Mutating a minibinder against a MarR-type protein

The target is an HTH marR-type domain-containing protein, or one domain of it. Its binding site is mostly helical, with hydrophobic side chains bordered by charged residues and loops.

Target sequence: MDVLFFNSIAEHVKKEINHKCKLSISQTRILLFFDGNNNQPLPMGKLAKGLSISLSTLSRQLQQKKTQDYIEITRSDKDSSKIVCLSEVGLSKVAELKKALSEIEKNLFSKIDTNELTKFTQELKNLSMGYDDFSEMG

Starting binder, with 67 residues and three helices: MTPEERKFFEKFLEALILLARGMERNREEALRFVREAERRLRETDDSEEGRRIALYALLDVVGKLEQ

Co-folded model of the target and the binder:
Amino acid sequence: MDVLFFNSIAEHVKKEINHKCKLSISQTRILLFFDGNNNQPLPMGKLAKGLSISLSTLSRQLQQKKTQDYIEITRSDKDSSKIVCLSEVGLSKVAELKKALSEIEKNLFSKIDTNELTKFTQELKNLSMGYDDFSEMG
Amino acid sequence: MTPEERKFFEKFLEALILLARGMERNREEALRFVREAERRLRETDDSEEGRRIALYALLDVVGKLEQ
């Protein structure tokens, strides 16, 4: 079984996004999250929950200089908590990203052989069944 | 979406499920992402949406792998 097959797909996609858009995976996930919610402003806690990351991790991601160009932070009137949405630059970048993703999607999925996927998943099932049994005993 | 395309996306998401089950950290979160993608795939007949659903699932799992 070749676990590197699936890791190779993931690394290819990450490299293509970075080459076409100069975005990291964390920046990409933030941009796509707000695109999916029509850029509705969110408190930091809800954004972290939506991305399934810790608040401290989100805070570090948002403090990256390039990421700060893509977001706007305001303070809640009630408790001074940070409220986040995409800036105008962020909205423009999301449009650029979605266009690039359409190209990446077409190219990627035309290259993946269904038979290779089937073989890969069967090999993973064979190994996973053995490991799952040991994990439950542990 | 053709039946062949649908089966392909279903197998791609199955591969992501199996990858996520082997993760030591963030396993349940990664599984939740891919199961949501499976639900969304069942709700669409559009090939472009199917490709987008599959790619987003990949990006979500990769994001959890890097944490």

Every structure here is a prediction, and every verdict on binding is computed from the modelled interface rather than measured. Each mutant is made from, and compared with, the reference: the best design so far, initially the starting binder.

Problem: What does Leu55→Glu, in the binder's third helix, do?

Solution: Predicted binding is reduced. Leucine lies against target Val13 and Glu105. Glutamate loses Val13 and brings a negative charge close to Glu105, so lost hydrophobic packing and repulsion probably both contribute. Leu55 stays.

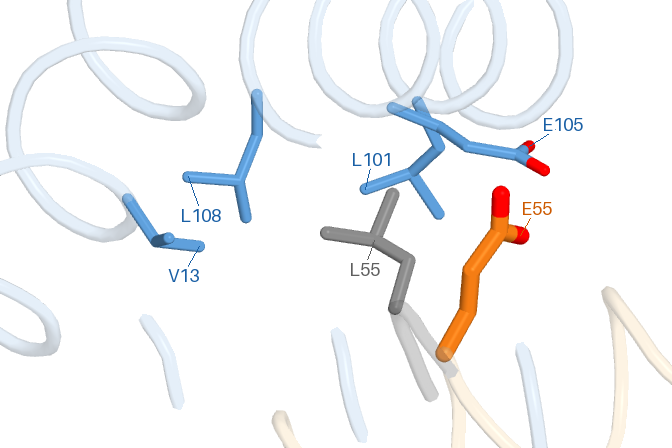
Leu55→Glu, with the old side chain gray, the new one orange, and target residues including Val13 and Glu105 blue. In every panel, a dashed line is a polar contact in that particular model; some don't hold up in repeat predictions, and the text doesn't count them.

Problem: How does Phe8→Gln, in the first helix, fare?

Solution: This mutant is a far better predicted binder and becomes the reference. Phenylalanine touches target Phe109, Ile112, Thr114 and Leu117. Glutamine still meets Phe109 and Thr114, and hydrogen-bonds to the backbone of Phe109 and Ile112. Other contacts shift too, with binder Lys7 reaching target Thr114 and binder Leu19 leaving target Phe6. Removing the bulky ring may let the helix settle differently.

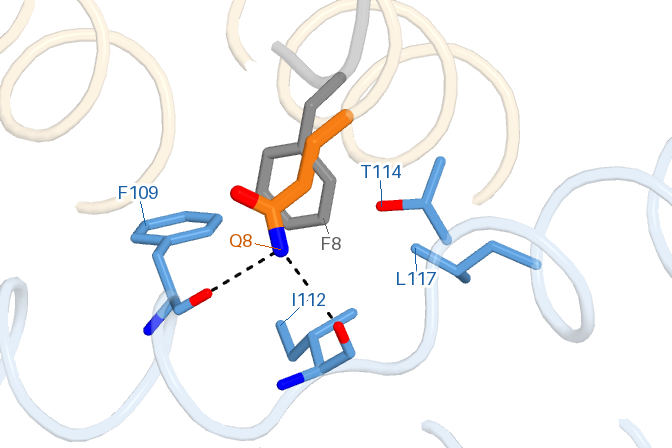
Phe8→Gln with target Phe109, Ile112, Thr114 and Leu117.

Problem: What follows from Phe12→His, one turn along?

Solution: Computed binding drops sharply, so Phe12 stays. Its ring sits among target Phe6, Phe109 and Ile112, a hydrophobic cluster that probably suits the more polar histidine poorly. The model cannot place this mutant reliably, leaving histidine's contacts unknown.

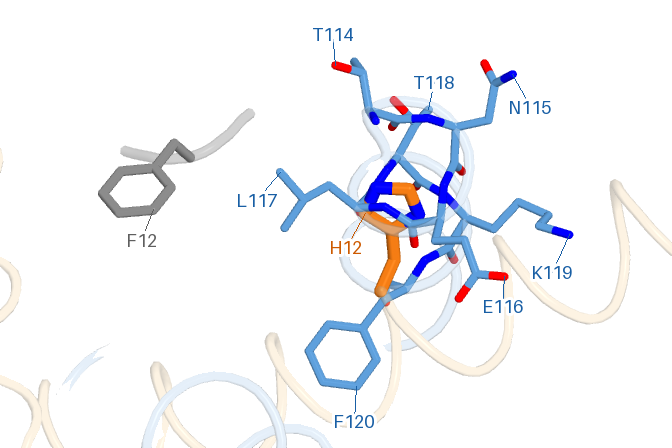
Phe12→His, laid onto the reference's pose, with target residues Thr114 to Phe120.

Problem: Does Leu59→Ile, in the third helix, matter?

Solution: Predicted binding is improved, and the mutant becomes the reference. Leucine only grazes the surrounding target residues, whereas isoleucine rests against Ile17, Thr28, Arg29 and Leu101. The two side chains are the same size, which suggests that branching nearer the backbone fits this surface better.

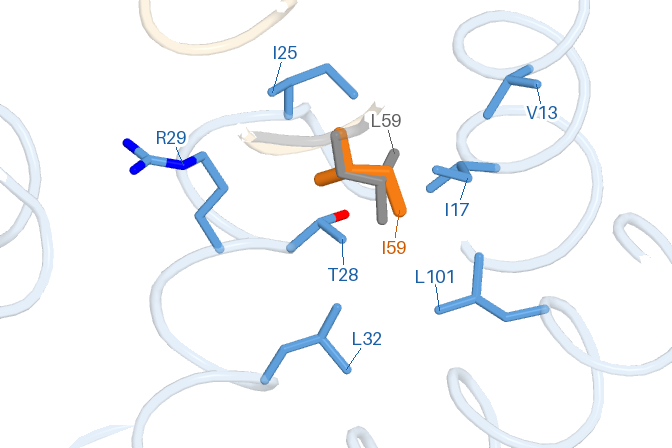
Leu59→Ile among target residues including Ile17, Thr28, Arg29 and Leu101.

Problem: What happens with Asp60→Thr, at the adjacent binder position?

Solution: The mutant is a poorer predicted binder. Aspartate forms a salt bridge with target Arg29, which neutral threonine hardly reaches. Binder Lys64 also ends up near that like-charged arginine, and binder Ile59 loses target Ile17. The missing charge pair is the likely cause, and Asp60 is kept.

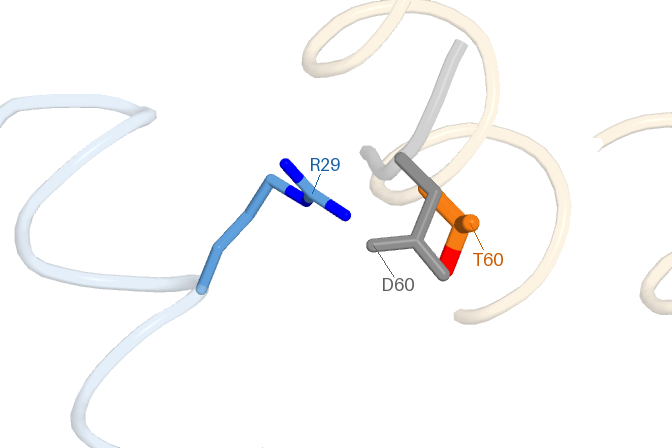
Asp60→Thr beside target Arg29.

Problem: How does Phe12→Ile, in the first helix, compare?

Solution: By the model, it is far less likely to bind. In this reference, phenylalanine contacts target Phe6, Leu108, Phe109, Ile112 and Leu117, while isoleucine retains only Phe109 and Leu117. Together with the histidine result, this suggests that the position needs a side chain both large and nonpolar. Phe12 remains.

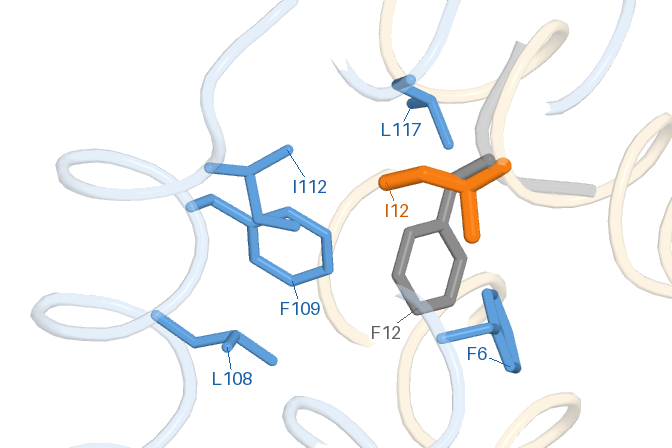
Phe12→Ile with target Phe6, Leu108, Phe109, Ile112 and Leu117.

Problem: What is the effect of Lys64→Leu, late in the third helix?

Solution: Computed binding goes up, making this the reference. Lysine hydrogen-bonds to the backbone of Ser52 in a target loop, and leucine packs against that serine instead. Binder Glu29 and Gln67 also gain contacts with target Ser52 and Ile53, respectively. A nonpolar side chain may help this part of the binder settle against the loop.

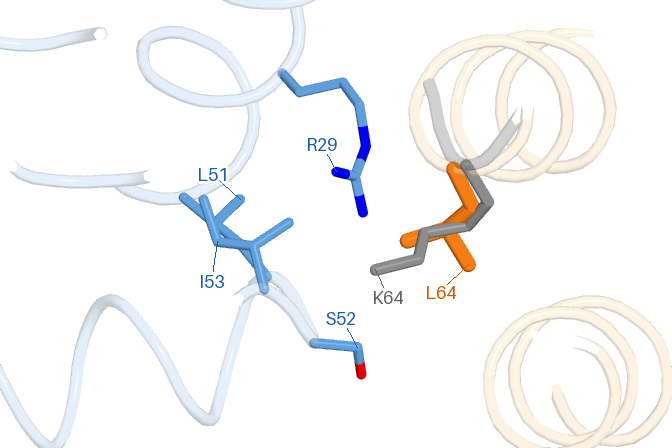
Lys64→Leu with target Arg29, Leu51, Ser52 and Ile53.

Problem: What comes of the charge reversal Arg51→Glu, early in the third helix?

Solution: Predicted binding is essentially unchanged, and the reference stands. Arginine lies along target Glu105, Lys106 and Phe109. Glutamate keeps Glu105 and Phe109, but puts two negative charges close together. The contacts do not explain why that is tolerated here.

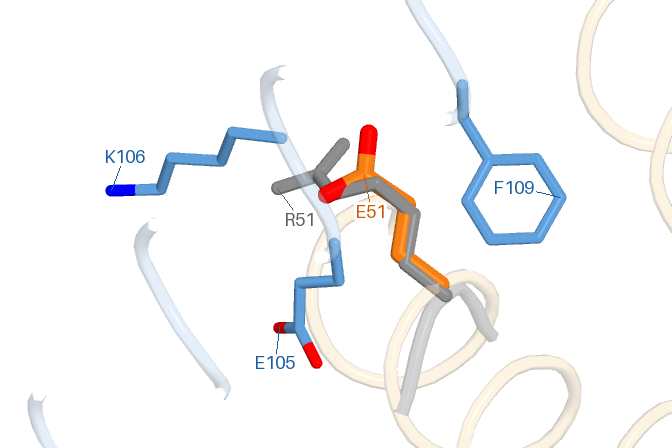
Arg51→Glu with target Glu105, Lys106 and Phe109.

Problem: Where does Gln8→Leu, in the first helix, rank?

Solution: Computed binding stays about level, so Gln8 is kept. Leucine gives up glutamine's hydrogen bonds to the target backbone but packs against Phe109, Ile112 and Thr114. Those bonds therefore seem replaceable, and the earlier gain may owe more to removing phenylalanine.

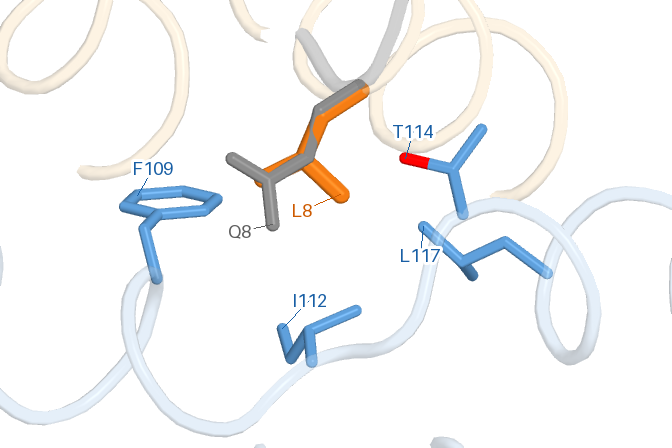
Gln8→Leu with target Phe109, Ile112, Thr114 and Leu117.

Problem: What does Leu64→Asn do in the third helix?

Solution: Predicted binding is reduced, and Leu64 stays. Leucine's packing against target Ser52 dwindles to a glancing contact with asparagine. Since leucine outranks both lysine and asparagine, nonpolar packing appears more useful here than a polar group.

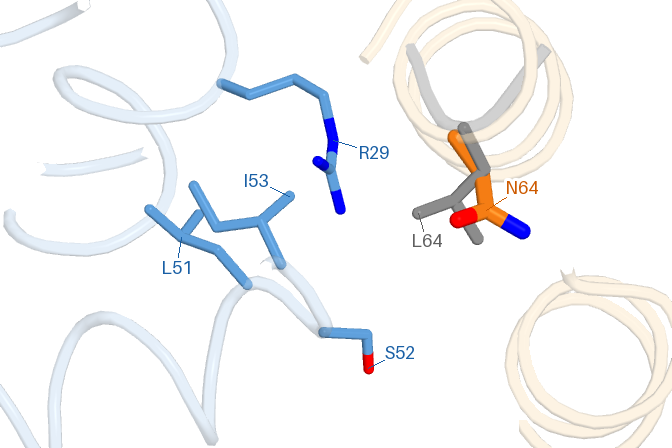
Leu64→Asn with target Arg29, Leu51, Ser52 and Ile53.

Problem: How does the first helix take Gln8→Arg?

Solution: By the model, the mutant is about as likely to bind as the reference, which is retained. Arginine makes the same hydrogen bonds as glutamine to the backbone of target Phe109 and Ile112, and lies against both residues. Polar, aliphatic and charged side chains all serve here, perhaps because each is more adaptable than a rigid ring.

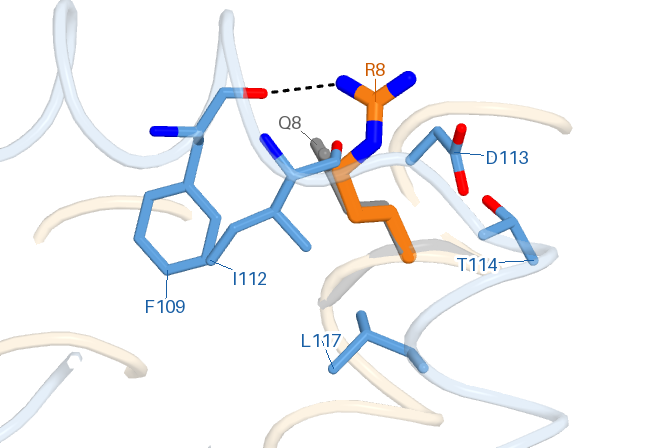
Gln8→Arg with target residues including Phe109, Ile112 and Asp113.

Problem: What about Phe9→Leu, one binder residue along?

Solution: Computed binding hardly moves, and Phe9 stays. Both side chains rest on target Phe109, so this hydrophobic contact apparently does not require an aromatic partner.

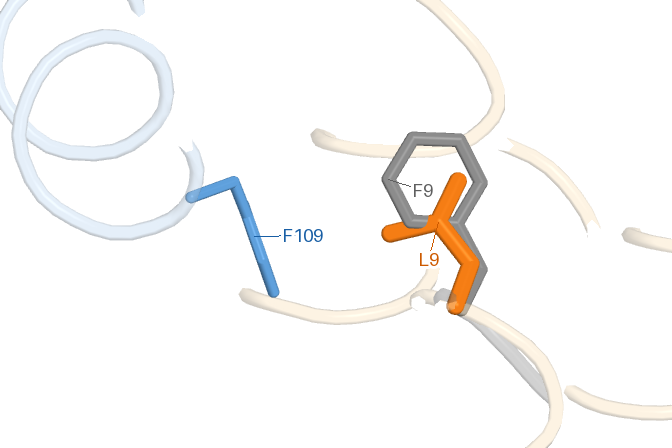
Phe9→Leu beside target Phe109.

Problem: How does Arg51→Gln, in the third helix, fare?

Solution: It is neither a better nor a poorer predicted binder, so Arg51 remains. Like glutamate, glutamine loses target Lys106 while keeping Glu105 and Phe109. Positive, negative and neutral residues rank alike, suggesting that charge matters little here.

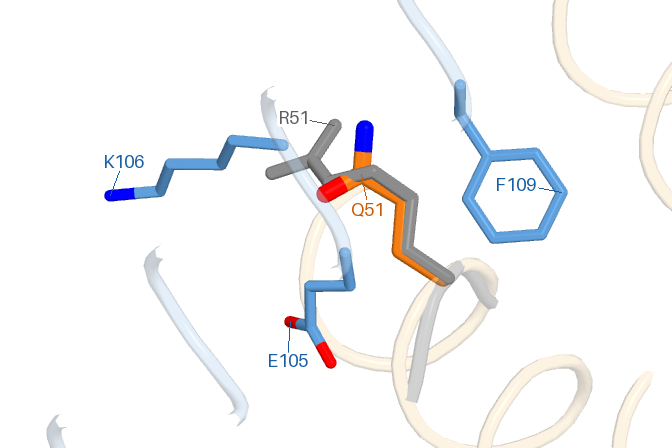
Arg51→Gln with target Glu105, Lys106 and Phe109.

Problem: What results from Leu19→Gly, in the first helix?

Solution: Predicted binding is about the same, and the reference holds. Leucine touches target Phe6, while glycine merely brushes Met1. Binder Phe12 and Leu18 also lose target Leu117 and Lys125, respectively. The contacts leave the tie unexplained, though other binder residues may cover target Phe6 well enough.

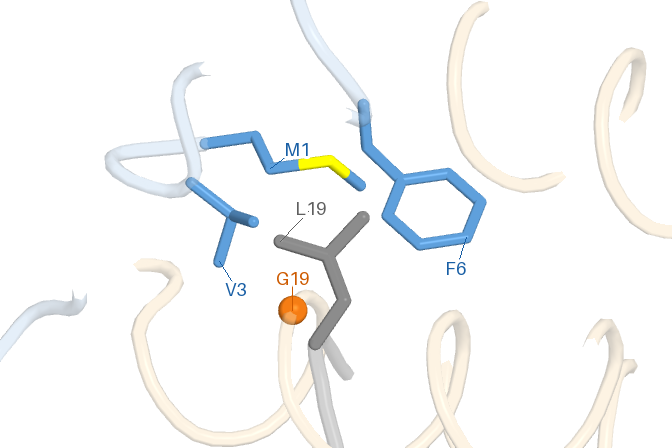
Leu19→Gly with target Met1, Val3 and Phe6.

Problem: What is the effect of Arg32→Leu, in the second helix?

Solution: Computed binding is little changed, and Arg32 is kept. Arginine only skims target Ser52, and leucine makes no consistent contact with the target, so there is probably little to lose or gain.

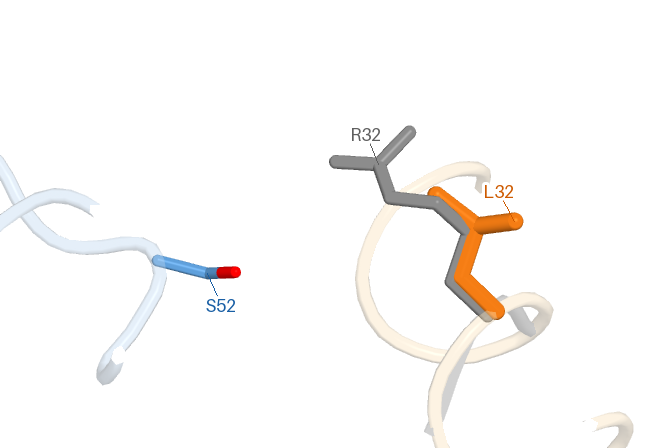
Arg32→Leu with target Ser52.

Problem: Does Phe9→Tyr, in the first helix, matter?

Solution: The mutant is a comparable predicted binder and is not carried forward. Tyrosine meets target Phe109 as phenylalanine does, and its added hydroxyl finds no hydrogen-bond partner on the target.

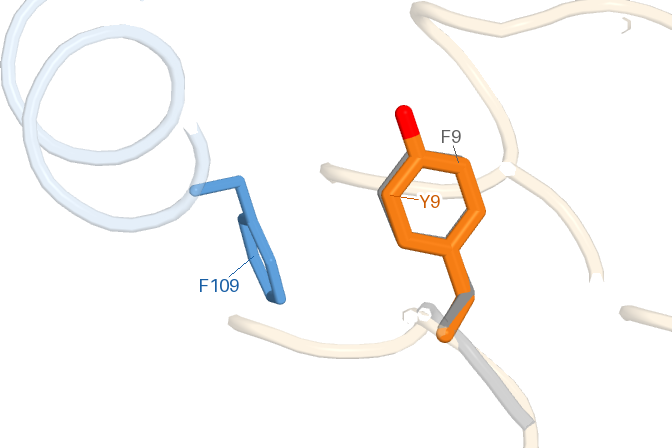
Phe9→Tyr beside target Phe109.

Problem: What happens with Leu18→Phe, further along that helix?

Solution: Predicted binding holds roughly steady, so Leu18 stays. Either side chain lies against target Thr121, Leu124 and Lys125. This patch seems to have room for the ring, but offers it no new partner.

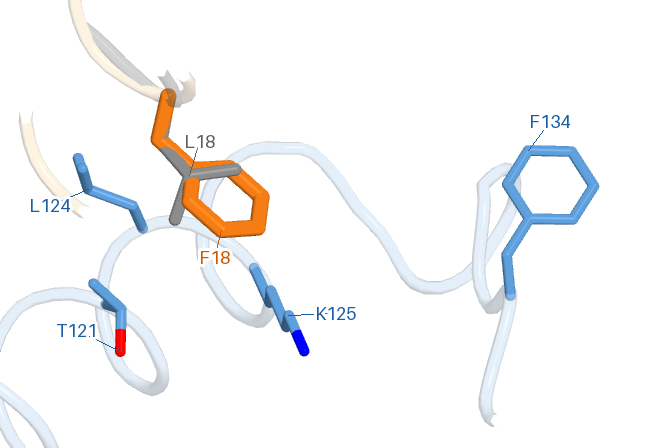
Leu18→Phe with target Thr121, Leu124, Lys125 and Phe134.

The best design overall carries Phe8→Gln, Leu59→Ile and Lys64→Leu. It is a far better predicted binder than the start, and its interface is modelled with confidence.

Final sequence: MTPEERKQFEKFLEALILLARGMERNREEALRFVREAERRLRETDDSEEGRRIALYALIDVVGLLEQ

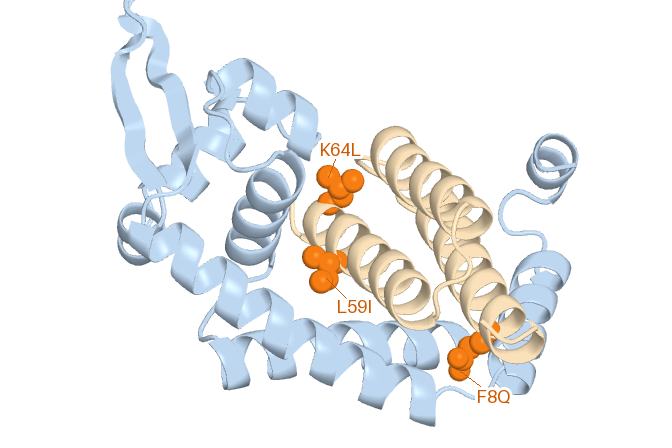
The final complex, with the target pale blue, the binder pale orange, and binder Gln8, Ile59 and Leu64 as orange spheres.

Against this target, the predictions favor a closely fitted hydrophobic center: binder Phe12 among target Phe6, Phe109, Ile112 and Leu117, binder Leu55 against target Val13, and binder Ile59 against target Ile17, Thr28 and Leu101. Beside that center, they favor aspartate at binder position 60 to pair with target Arg29, and leucine at 64 against target Ser52. Binder position 8 accepts glutamine, leucine or arginine, while 9, 18, 19, 32 and 51 tolerate the mutations tried. The choices to avoid in the binder, by the model, are phenylalanine at 8, histidine or isoleucine at 12, glutamate at 55, loss of the acid at 60, and lysine or asparagine at 64.